# Tuning a nanobody against ferrous iron transport protein A

The target is ferrous iron transport protein A from a Deltaproteobacteria bacterium.

Target sequence: MPPLSTLPAGESGEIAAINADHHTISRLHSTGFSVQTQVQMIQNTGKGPLIVFVRGTEIALGRREADSIMITGTNSLEEAEK

Starting nanobody, numbered sequentially along the chain: QVQLQESGGGLEQPGGSLRLSCATSGVIGPNDLYGWYRQAPGKQRELVATFDSDGDTDYADFVEGRFTISRDNAKNTVYLQMNGLRPEDTAVYYCHALIEPGGSGFFDQYWGQGTQVTVSS

Backbone model:
Amino acid sequence: MPPLSTLPAGESGEIAAINADHHTISRLHSTGFSVQTQVQMIQNTGKGPLIVFVRGTEIALGRREADSIMITGTNSLEEAEK
Amino acid sequence: QVQLQESGGGLEQPGGSLRLSCATSGVIGPNDLYGWYRQAPGKQRELVATFDSDGDTDYADFVEGRFTISRDNAKNTVYLQMNGLRPEDTAVYYCHALIEPGGSGFFDQYWGQGTQVTVSS
């Protein structure tokens, strides 16, 4: 399962797991990141913070936090983009 | 709260130049990301360029080396130097900032009001 931080801009995935301490998990949940939630990558330059669309809202997130969020269901959409 | 104010837009001919400015009311911090977006009528907003606190820059492919983002730390001002302007660069240009309060790992997003750039043949 790739982390959210590797999702290219314009692609989407489903949150499969959050591998972080309880403090970080609590913050992510309160922002709208939970298992089975759909997320779309809006801005990912490969460094620094990312912007994602989750639960109808754009959220700007640090790369360290995005590394802790595991994504599934993305490869077919990425493969379709040429 | 951070406020962003753009200036420097205008009407230019193809091949011309403009320099956009974005004055920030807050201190530019160590994890903040500044940038420029643009939006033409009837089109989605698109990223033009970013400048991070380490001085690293990133540009959209359509820039093709024609634009340069920079910062004057003494003035808390971000610039976009636009050279080789083309009619397709016509858009409202927005200053954009991602600012991390207290090392939280979450960023507040700020936008300016926009400045119009028009390139006509």
């Amino acid at each position: 399962m790739p982390p959210l931080s590797t999702l290219p801009a314009g692609e989407s995935g489903e949150i499969a797991a959050i591998n972080a301490d309880h403090h970080t998990i609590s913050r992510l949940h309160s922002t709208g990141f939970s298992v089975q939630t759909q997320v779309q990558m809006i801005q990912n330059t490969g460094k620094g913070p990312l912007i994602v669309f989750v639960r109808g809202t754009e959220i700007a997130l640090g790369r360290r936090e995005a590394d802790s969020i595991m994504i599934t269901g993305t490869n077919s959409l990425e493969e379709a983009e040429k | 709260q951070v406020q962003l104010q753009e200036s420097g837009g205008g009407l230019e001919q193809p091949g011309g130049s403009l320099r956009l400015s974005c004055a920030t009311s807050g201190v530019i911090g160590p994890n903040d990301l500044y940038g420029w977006y643009r939006q033409a009528p009837g089109k989605q907003r698109e990223l033009v360029a970013t400048f991070d606190s380490d001085g690293d820059t990133d540009y959209a492919d359509f820039v093709e080396g024609r634009f340069t983002i920079s910062r004057d730390n003494a003035k808390n001002t971000v610039y976009l130097q636009m050279n080789g302007l083309r009619p397709e660069d016509t858009a409202v240009y927005y200053c954009h900032a991602l600012i991390e309060p207290g090392g939280s790992g979450f960023f507040d997003q700020y936008w300016g009001q926009g400045t119009q750039v028009t390139v006509s043949s």

All structures and outcomes here are computed predictions rather than measurements, so real binding may differ.

## Step 1: L to Q at position 33

In the starting design, our first reference, CDR1 residue L33 rests against target P49. The predicted effect of glutamine on affinity is beneficial.

Q33 keeps that contact and adds a hydrogen bond to target Q43, while binder F106 gains contact with target I59. Glutamine probably helps by offering a polar tip without sacrificing packing. This variant becomes the reference.

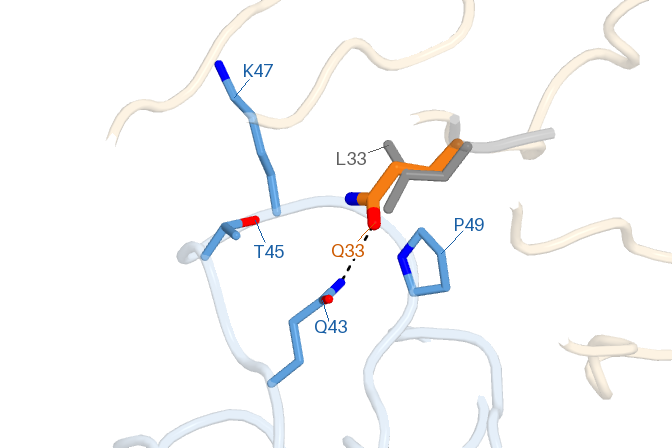
L (gray) to Q (orange) at position 33, with target Q43 and P49 in blue. Each close-up shows one of several predicted models, with close polar atoms joined by dashes; the text goes by what most predictions agree on, which may be fewer bonds.

## Step 2: L to H at position 98

L98, in CDR3, lies against target P49 and I51. Frankly, the histidine mutant looks like a major setback in the prediction.

The model finds no reliable binding arrangement. A polar ring likely suits this nonpolar patch poorly, and the reference keeps L98.

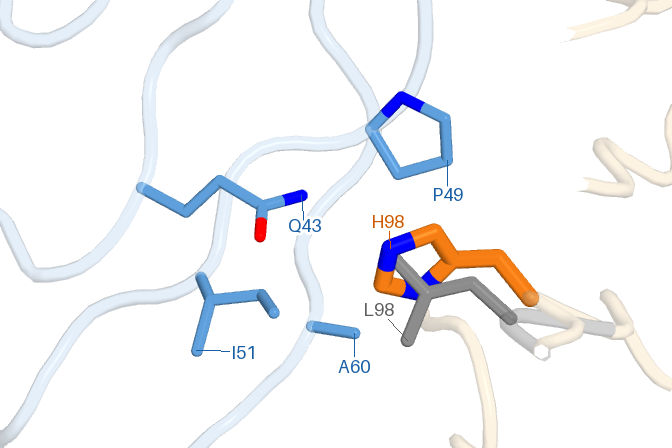
L to H at position 98, with target P49, I51 and A60.

## Step 3: F to E at position 106

CDR3 residue F106 nestles among target R27, L28, T31, I59 and L61. In the glutamate variant, the binder's predicted hold on the target is far weaker.

The complex cannot be modelled with confidence. Replacing an aromatic ring with a charge in these largely hydrophobic surroundings is probably costly, even with target R27 nearby.

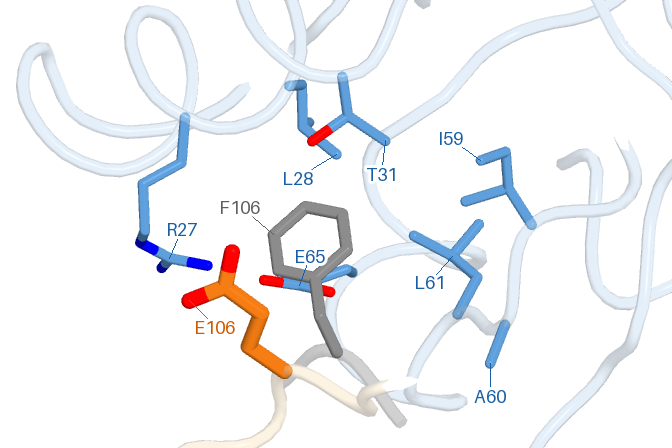
F to E at position 106, with target R27, L28, T31, I59 and L61.

## Step 4: F to Y at position 106

The reference still has F106 in that pocket, and tyrosine adds just a hydroxyl. From what the model says, this mutation likely diminishes binding greatly.

Y106 touches target R27 and T31 but loses L28, I59 and L61. The hydroxyl may keep the ring from settling against those hydrophobic side chains.

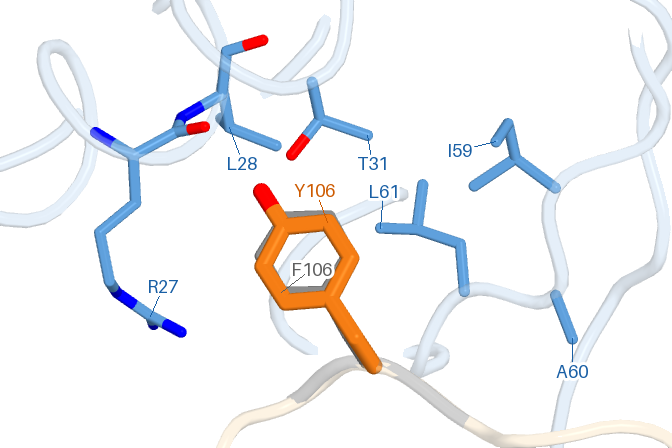
F to Y at position 106, with target R27, L28, T31, I59 and L61.

## Step 5: D to Q at position 56

D56, in CDR2, leans on target K47 and forms a salt bridge with it. With glutamine, the binder's predicted affinity for the target falls.

Q56 only grazes the lysine, and binder L47 and D58 lose their contacts with target Q43 and T45, respectively. The charge pair may help seat this side of the nanobody.

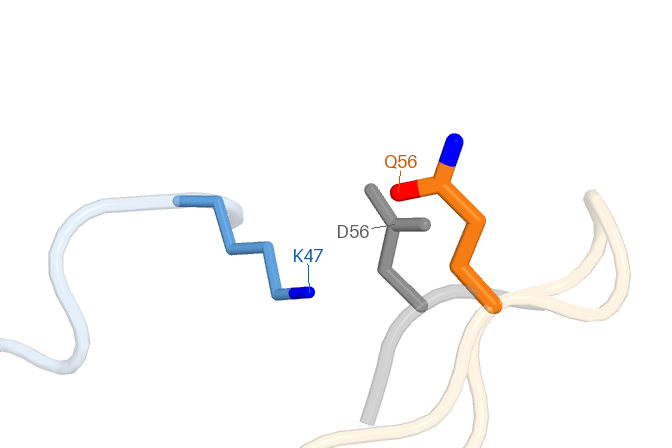
D to Q at position 56, with target K47.

## Step 6: D to V at position 56

Binder D56, still paired with target K47 in the reference, now becomes valine. The expected effect on affinity is strongly detrimental.

V56 touches the lysine but cannot form a salt bridge, and binder S104 loses its backbone hydrogen bond to target R27. Both mutations at position 56 suggest that the negative charge matters.

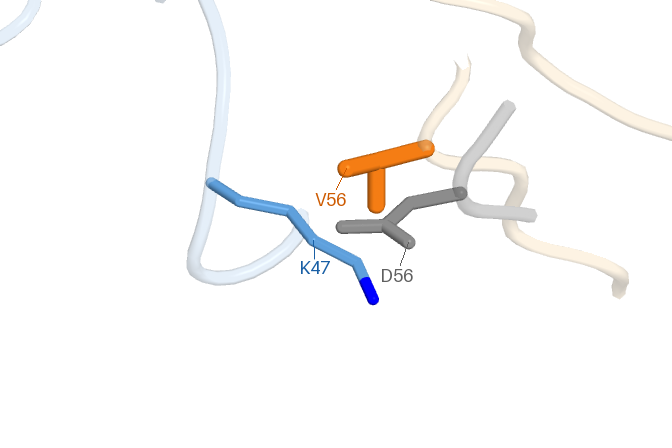
D to V at position 56, with target K47.

## Step 7: Q to R at position 109

Q109, in CDR3, hydrogen-bonds to target E58. As modelled, the arginine mutant looks like a step backward.

R109 forms a salt bridge with target E58 and reaches target I51 and A60. These apparently favorable contacts do not explain the result. The reference keeps Q109.

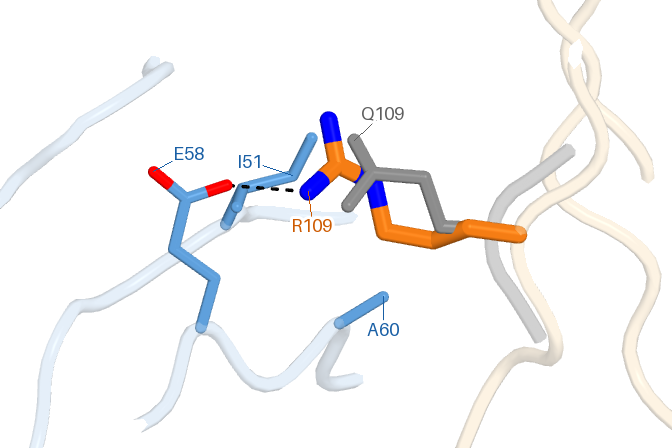
Q to R at position 109, with target I51, E58 and A60.

## Step 8: S to G at position 104

CDR3 residue S104 makes a backbone hydrogen bond to target R27. In the glycine variant, the binder's hold is predicted to be weaker.

That bond disappears, and G104 merely brushes target E65. Serine may support a local loop shape that the more flexible glycine does not maintain.

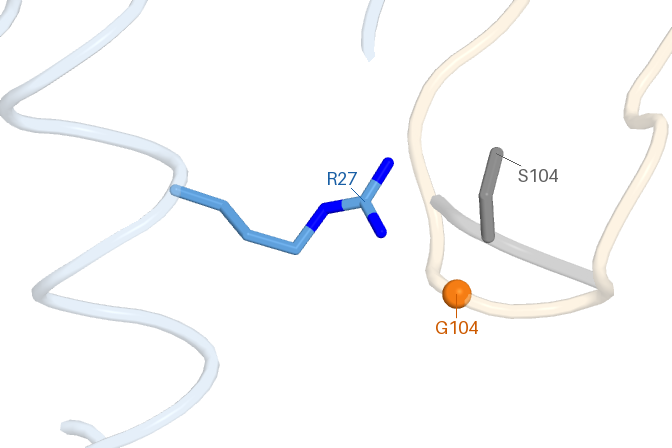
S to G at position 104, with target R27.

## Step 9: D to S at position 58

D58, in CDR2, sits against target T45. According to the model, serine here likely enhances binding.

S58 touches the same threonine, so the contacts offer no clear explanation. A small neutral side chain may be easier to shield from water than a carboxylate. The new reference carries Q33 and S58.

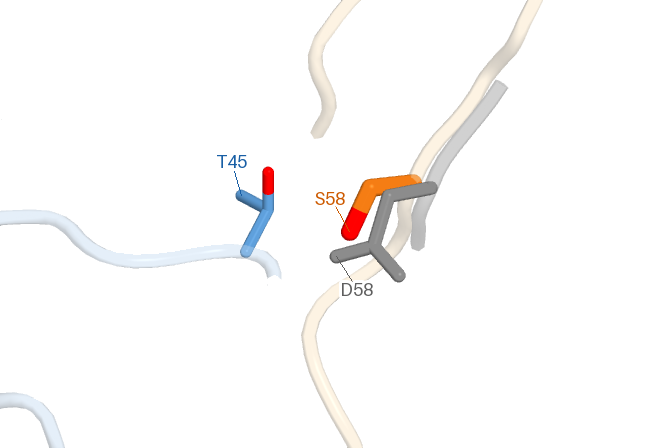
D to S at position 58, with target T45.

## Step 10: F to Y at position 106

In the updated reference, binder F106 still contacts target R27, L28, T31, I59 and L61. With tyrosine, computed affinity falls sharply.

Y106 touches and hydrogen-bonds to target T31 but loses its other partners. As in step 4, the likely cost is lost hydrophobic packing, which the new bond does not appear to repay.

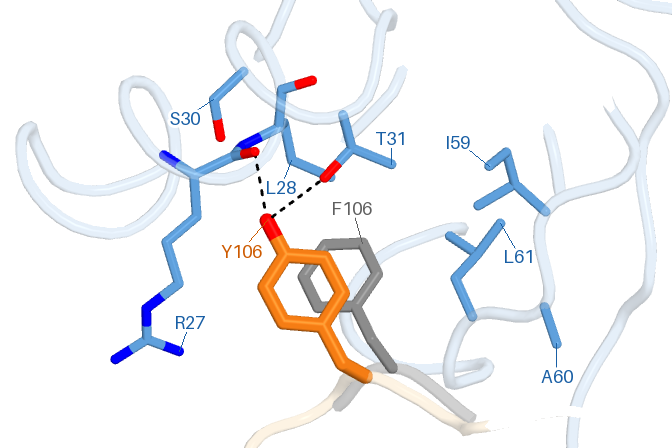
F to Y at position 106, with target R27, L28, T31, I59 and L61.

## Step 11: S to Y at position 104

Binder S104, with its backbone hydrogen bond to target R27, becomes tyrosine. The modelled effect on affinity is detrimental.

Y104 lies against the arginine, but the hydrogen bond is gone. Both a smaller and a larger residue lose this bond, suggesting that serine suits the loop's geometry.

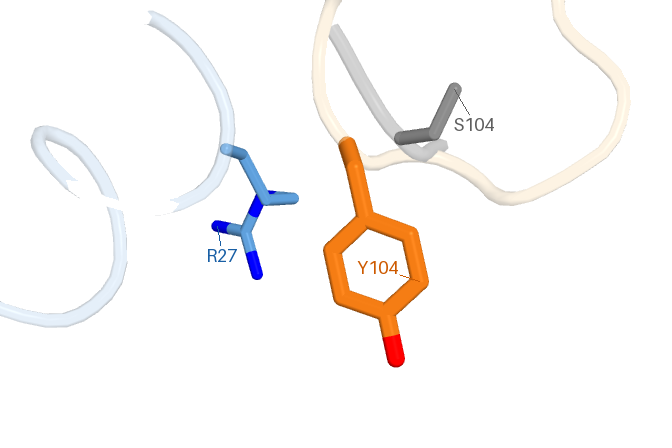
S to Y at position 104, with target R27.

## Step 12: Q to L at position 33 and S to N at position 58

Binder Q33 hydrogen-bonds to target Q43 and touches P49, while binder S58 meets target T45. In the prediction, the double mutant looks like a large step backward.

L33 and N58 preserve the packing, but the bond to target Q43 is lost, while binder D52 gains a salt bridge with target K47. Undoing step 1 probably contributes, although this step cannot separate the mutations. Neither is kept.

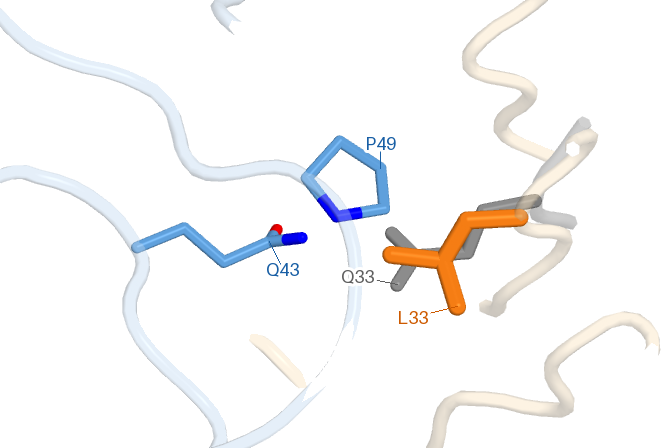
Q to L at position 33, with target Q43 and P49.

## Step 13: L to R at position 98

Binder L98 covers target P49, I51 and A60 in the current reference. In the arginine variant, the expected hold on the target is much weaker.

No trustworthy arrangement of the complex emerges. As with histidine, a polar side chain, here long and charged, seems mismatched to this hydrophobic surface.

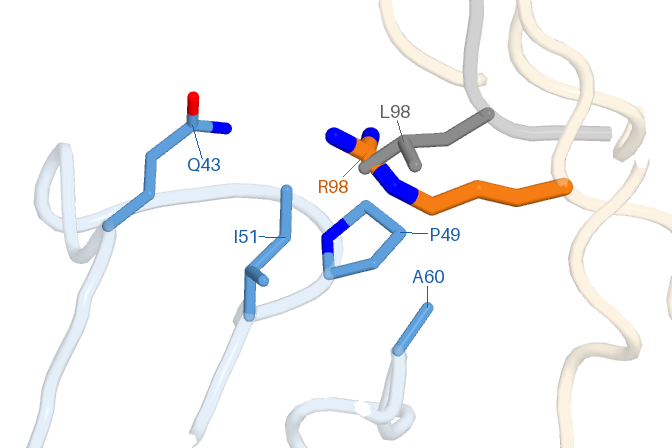
L to R at position 98, with target P49, I51 and A60.

## Step 14: F to V at position 107

F107, in CDR3, contacts target P49, A60, L61 and G62, and its backbone hydrogen-bonds to that of A60. The model suggests that valine greatly diminishes binding.

V107 loses the backbone bond and the G62 contact. Binder L98, F106 and Q109 also let go of target A60, L61 and E58, respectively, though binder Q33 gains a hydrogen bond to target T45. The large ring probably helps position much of CDR3.

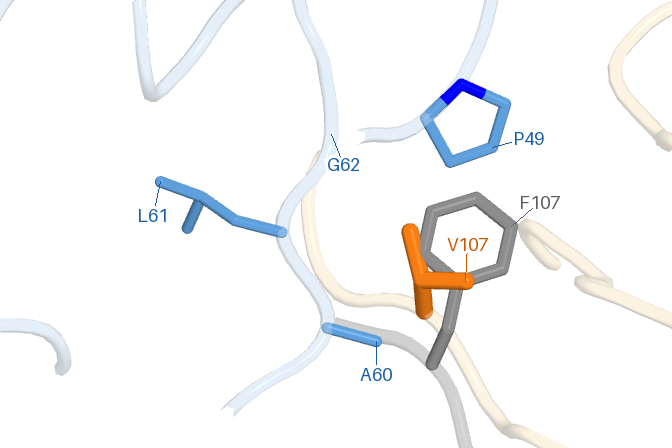
F to V at position 107, with target P49, A60, L61 and G62.

## Step 15: L to P at position 98

Binder L98, resting on target P49, I51 and A60, becomes proline. With this mutation, predicted affinity drops steeply.

The model cannot place the binder reliably. Proline is nonpolar, but it is shorter and constrains the backbone, so this position probably depends on shape as well as hydrophobicity.

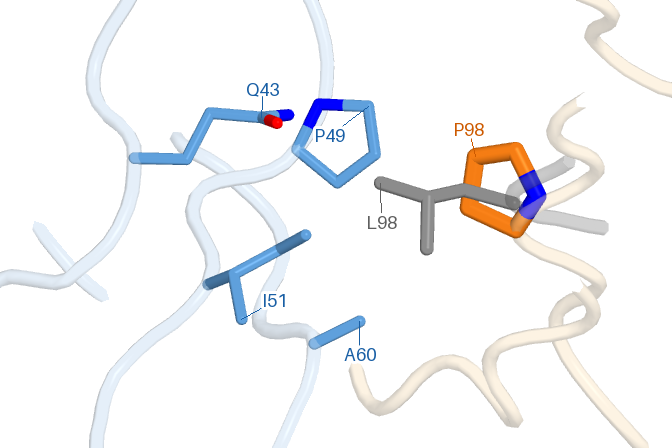
L to P at position 98, with target P49, I51 and A60.

## Step 16: D to Q at position 52 and P to I at position 101

D52, in CDR2, only skims target K47 and G48, and P101, in CDR3, has no consistent target contact. The pair's predicted effect on affinity is beneficial.

Q52 lightly brushes target K47, G48 and P49, while I101 still lacks a steady partner. The contacts do not explain the gain, and neither mutation can be credited alone. Both join the reference.

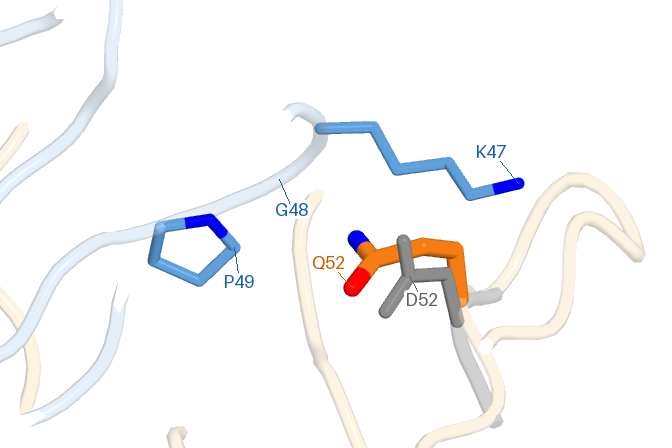
D to Q at position 52, with target K47, G48 and P49.

## Step 17: F to R at position 107

Binder F107 now lies against target P49, A60 and L61, retaining its backbone bond to A60. In the arginine variant, the modelled hold on the target is far weaker.

The binder's placement is too uncertain to assign contacts. Together with valine, this suggests that the site needs a side chain that is both large and hydrophobic.

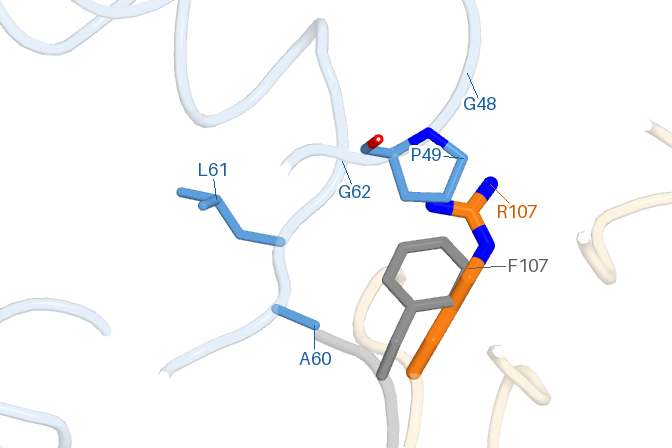
F to R at position 107, overlaid on the earlier design's pose, with target P49, A60 and L61.

## Step 18: T to R at position 50

T50, in CDR2, makes only glancing contact with target Q43 and T45. From what the model says, arginine likely weakens binding severely.

R50 hydrogen-bonds to target T45 and meets target K47. However, binder Q33 loses its bond to target Q43, and binder L47 and S58 lose their packing against target Q43 and T45. The long side chain probably crowds its neighbors, and T50 stays.

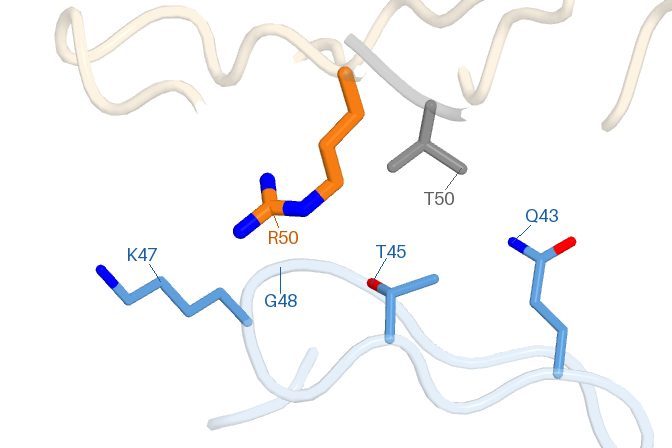
T to R at position 50, with target Q43, T45 and K47.

## The final design and what this target favors

The best design is the reference from step 16, which is predicted to bind far better than the start through a confidently modelled interface. It carries L to Q at position 33, D to Q at position 52, D to S at position 58 and P to I at position 101.

Final sequence: QVQLQESGGGLEQPGGSLRLSCATSGVIGPNDQYGWYRQAPGKQRELVATFQSDGDTSYADFVEGRFTISRDNAKNTVYLQMNGLRPEDTAVYYCHALIEIGGSGFFDQYWGQGTQVTVSS

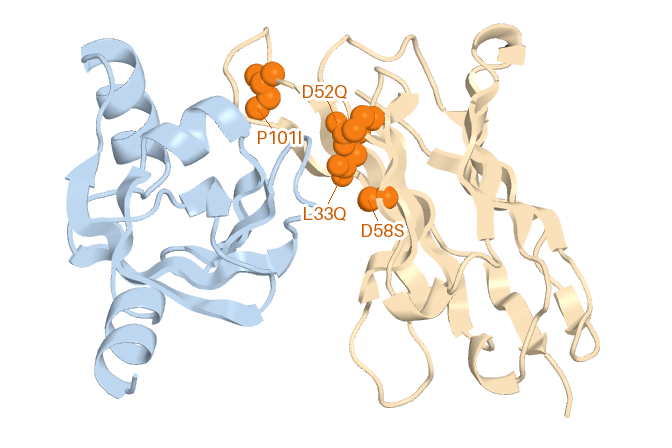
The final complex, with the target pale blue, the binder pale orange and the mutated side chains as orange spheres.

Above all, the predictions favor a hydrophobic CDR3 core: leucine at 98 over target P49, I51 and A60, phenylalanine at 106 among target R27, L28, T31, I59 and L61, and phenylalanine at 107 against target P49, A60 and L61. Backbone hydrogen bonds join binder G105 and F107 to target G62 and A60.

Around that core, they favor polar side chains: glutamine at 33, which joins binder Y37 in bonding to target Q43, serine at 58 beside target T45, and glutamine at 109 facing target E58. Aspartate at 56, beside target K47, and serine at 104 outperform their tested replacements, although their earlier salt bridge and backbone bond are not evident in the final model. Binder Q52 and I101 are supported only as a pair.

The predictions argue against charge or added polarity in the core, even one hydroxyl at 106. They also disfavor proline at 98, valine at 107, and arginine at 50 or 109, despite the new contacts those arginines make.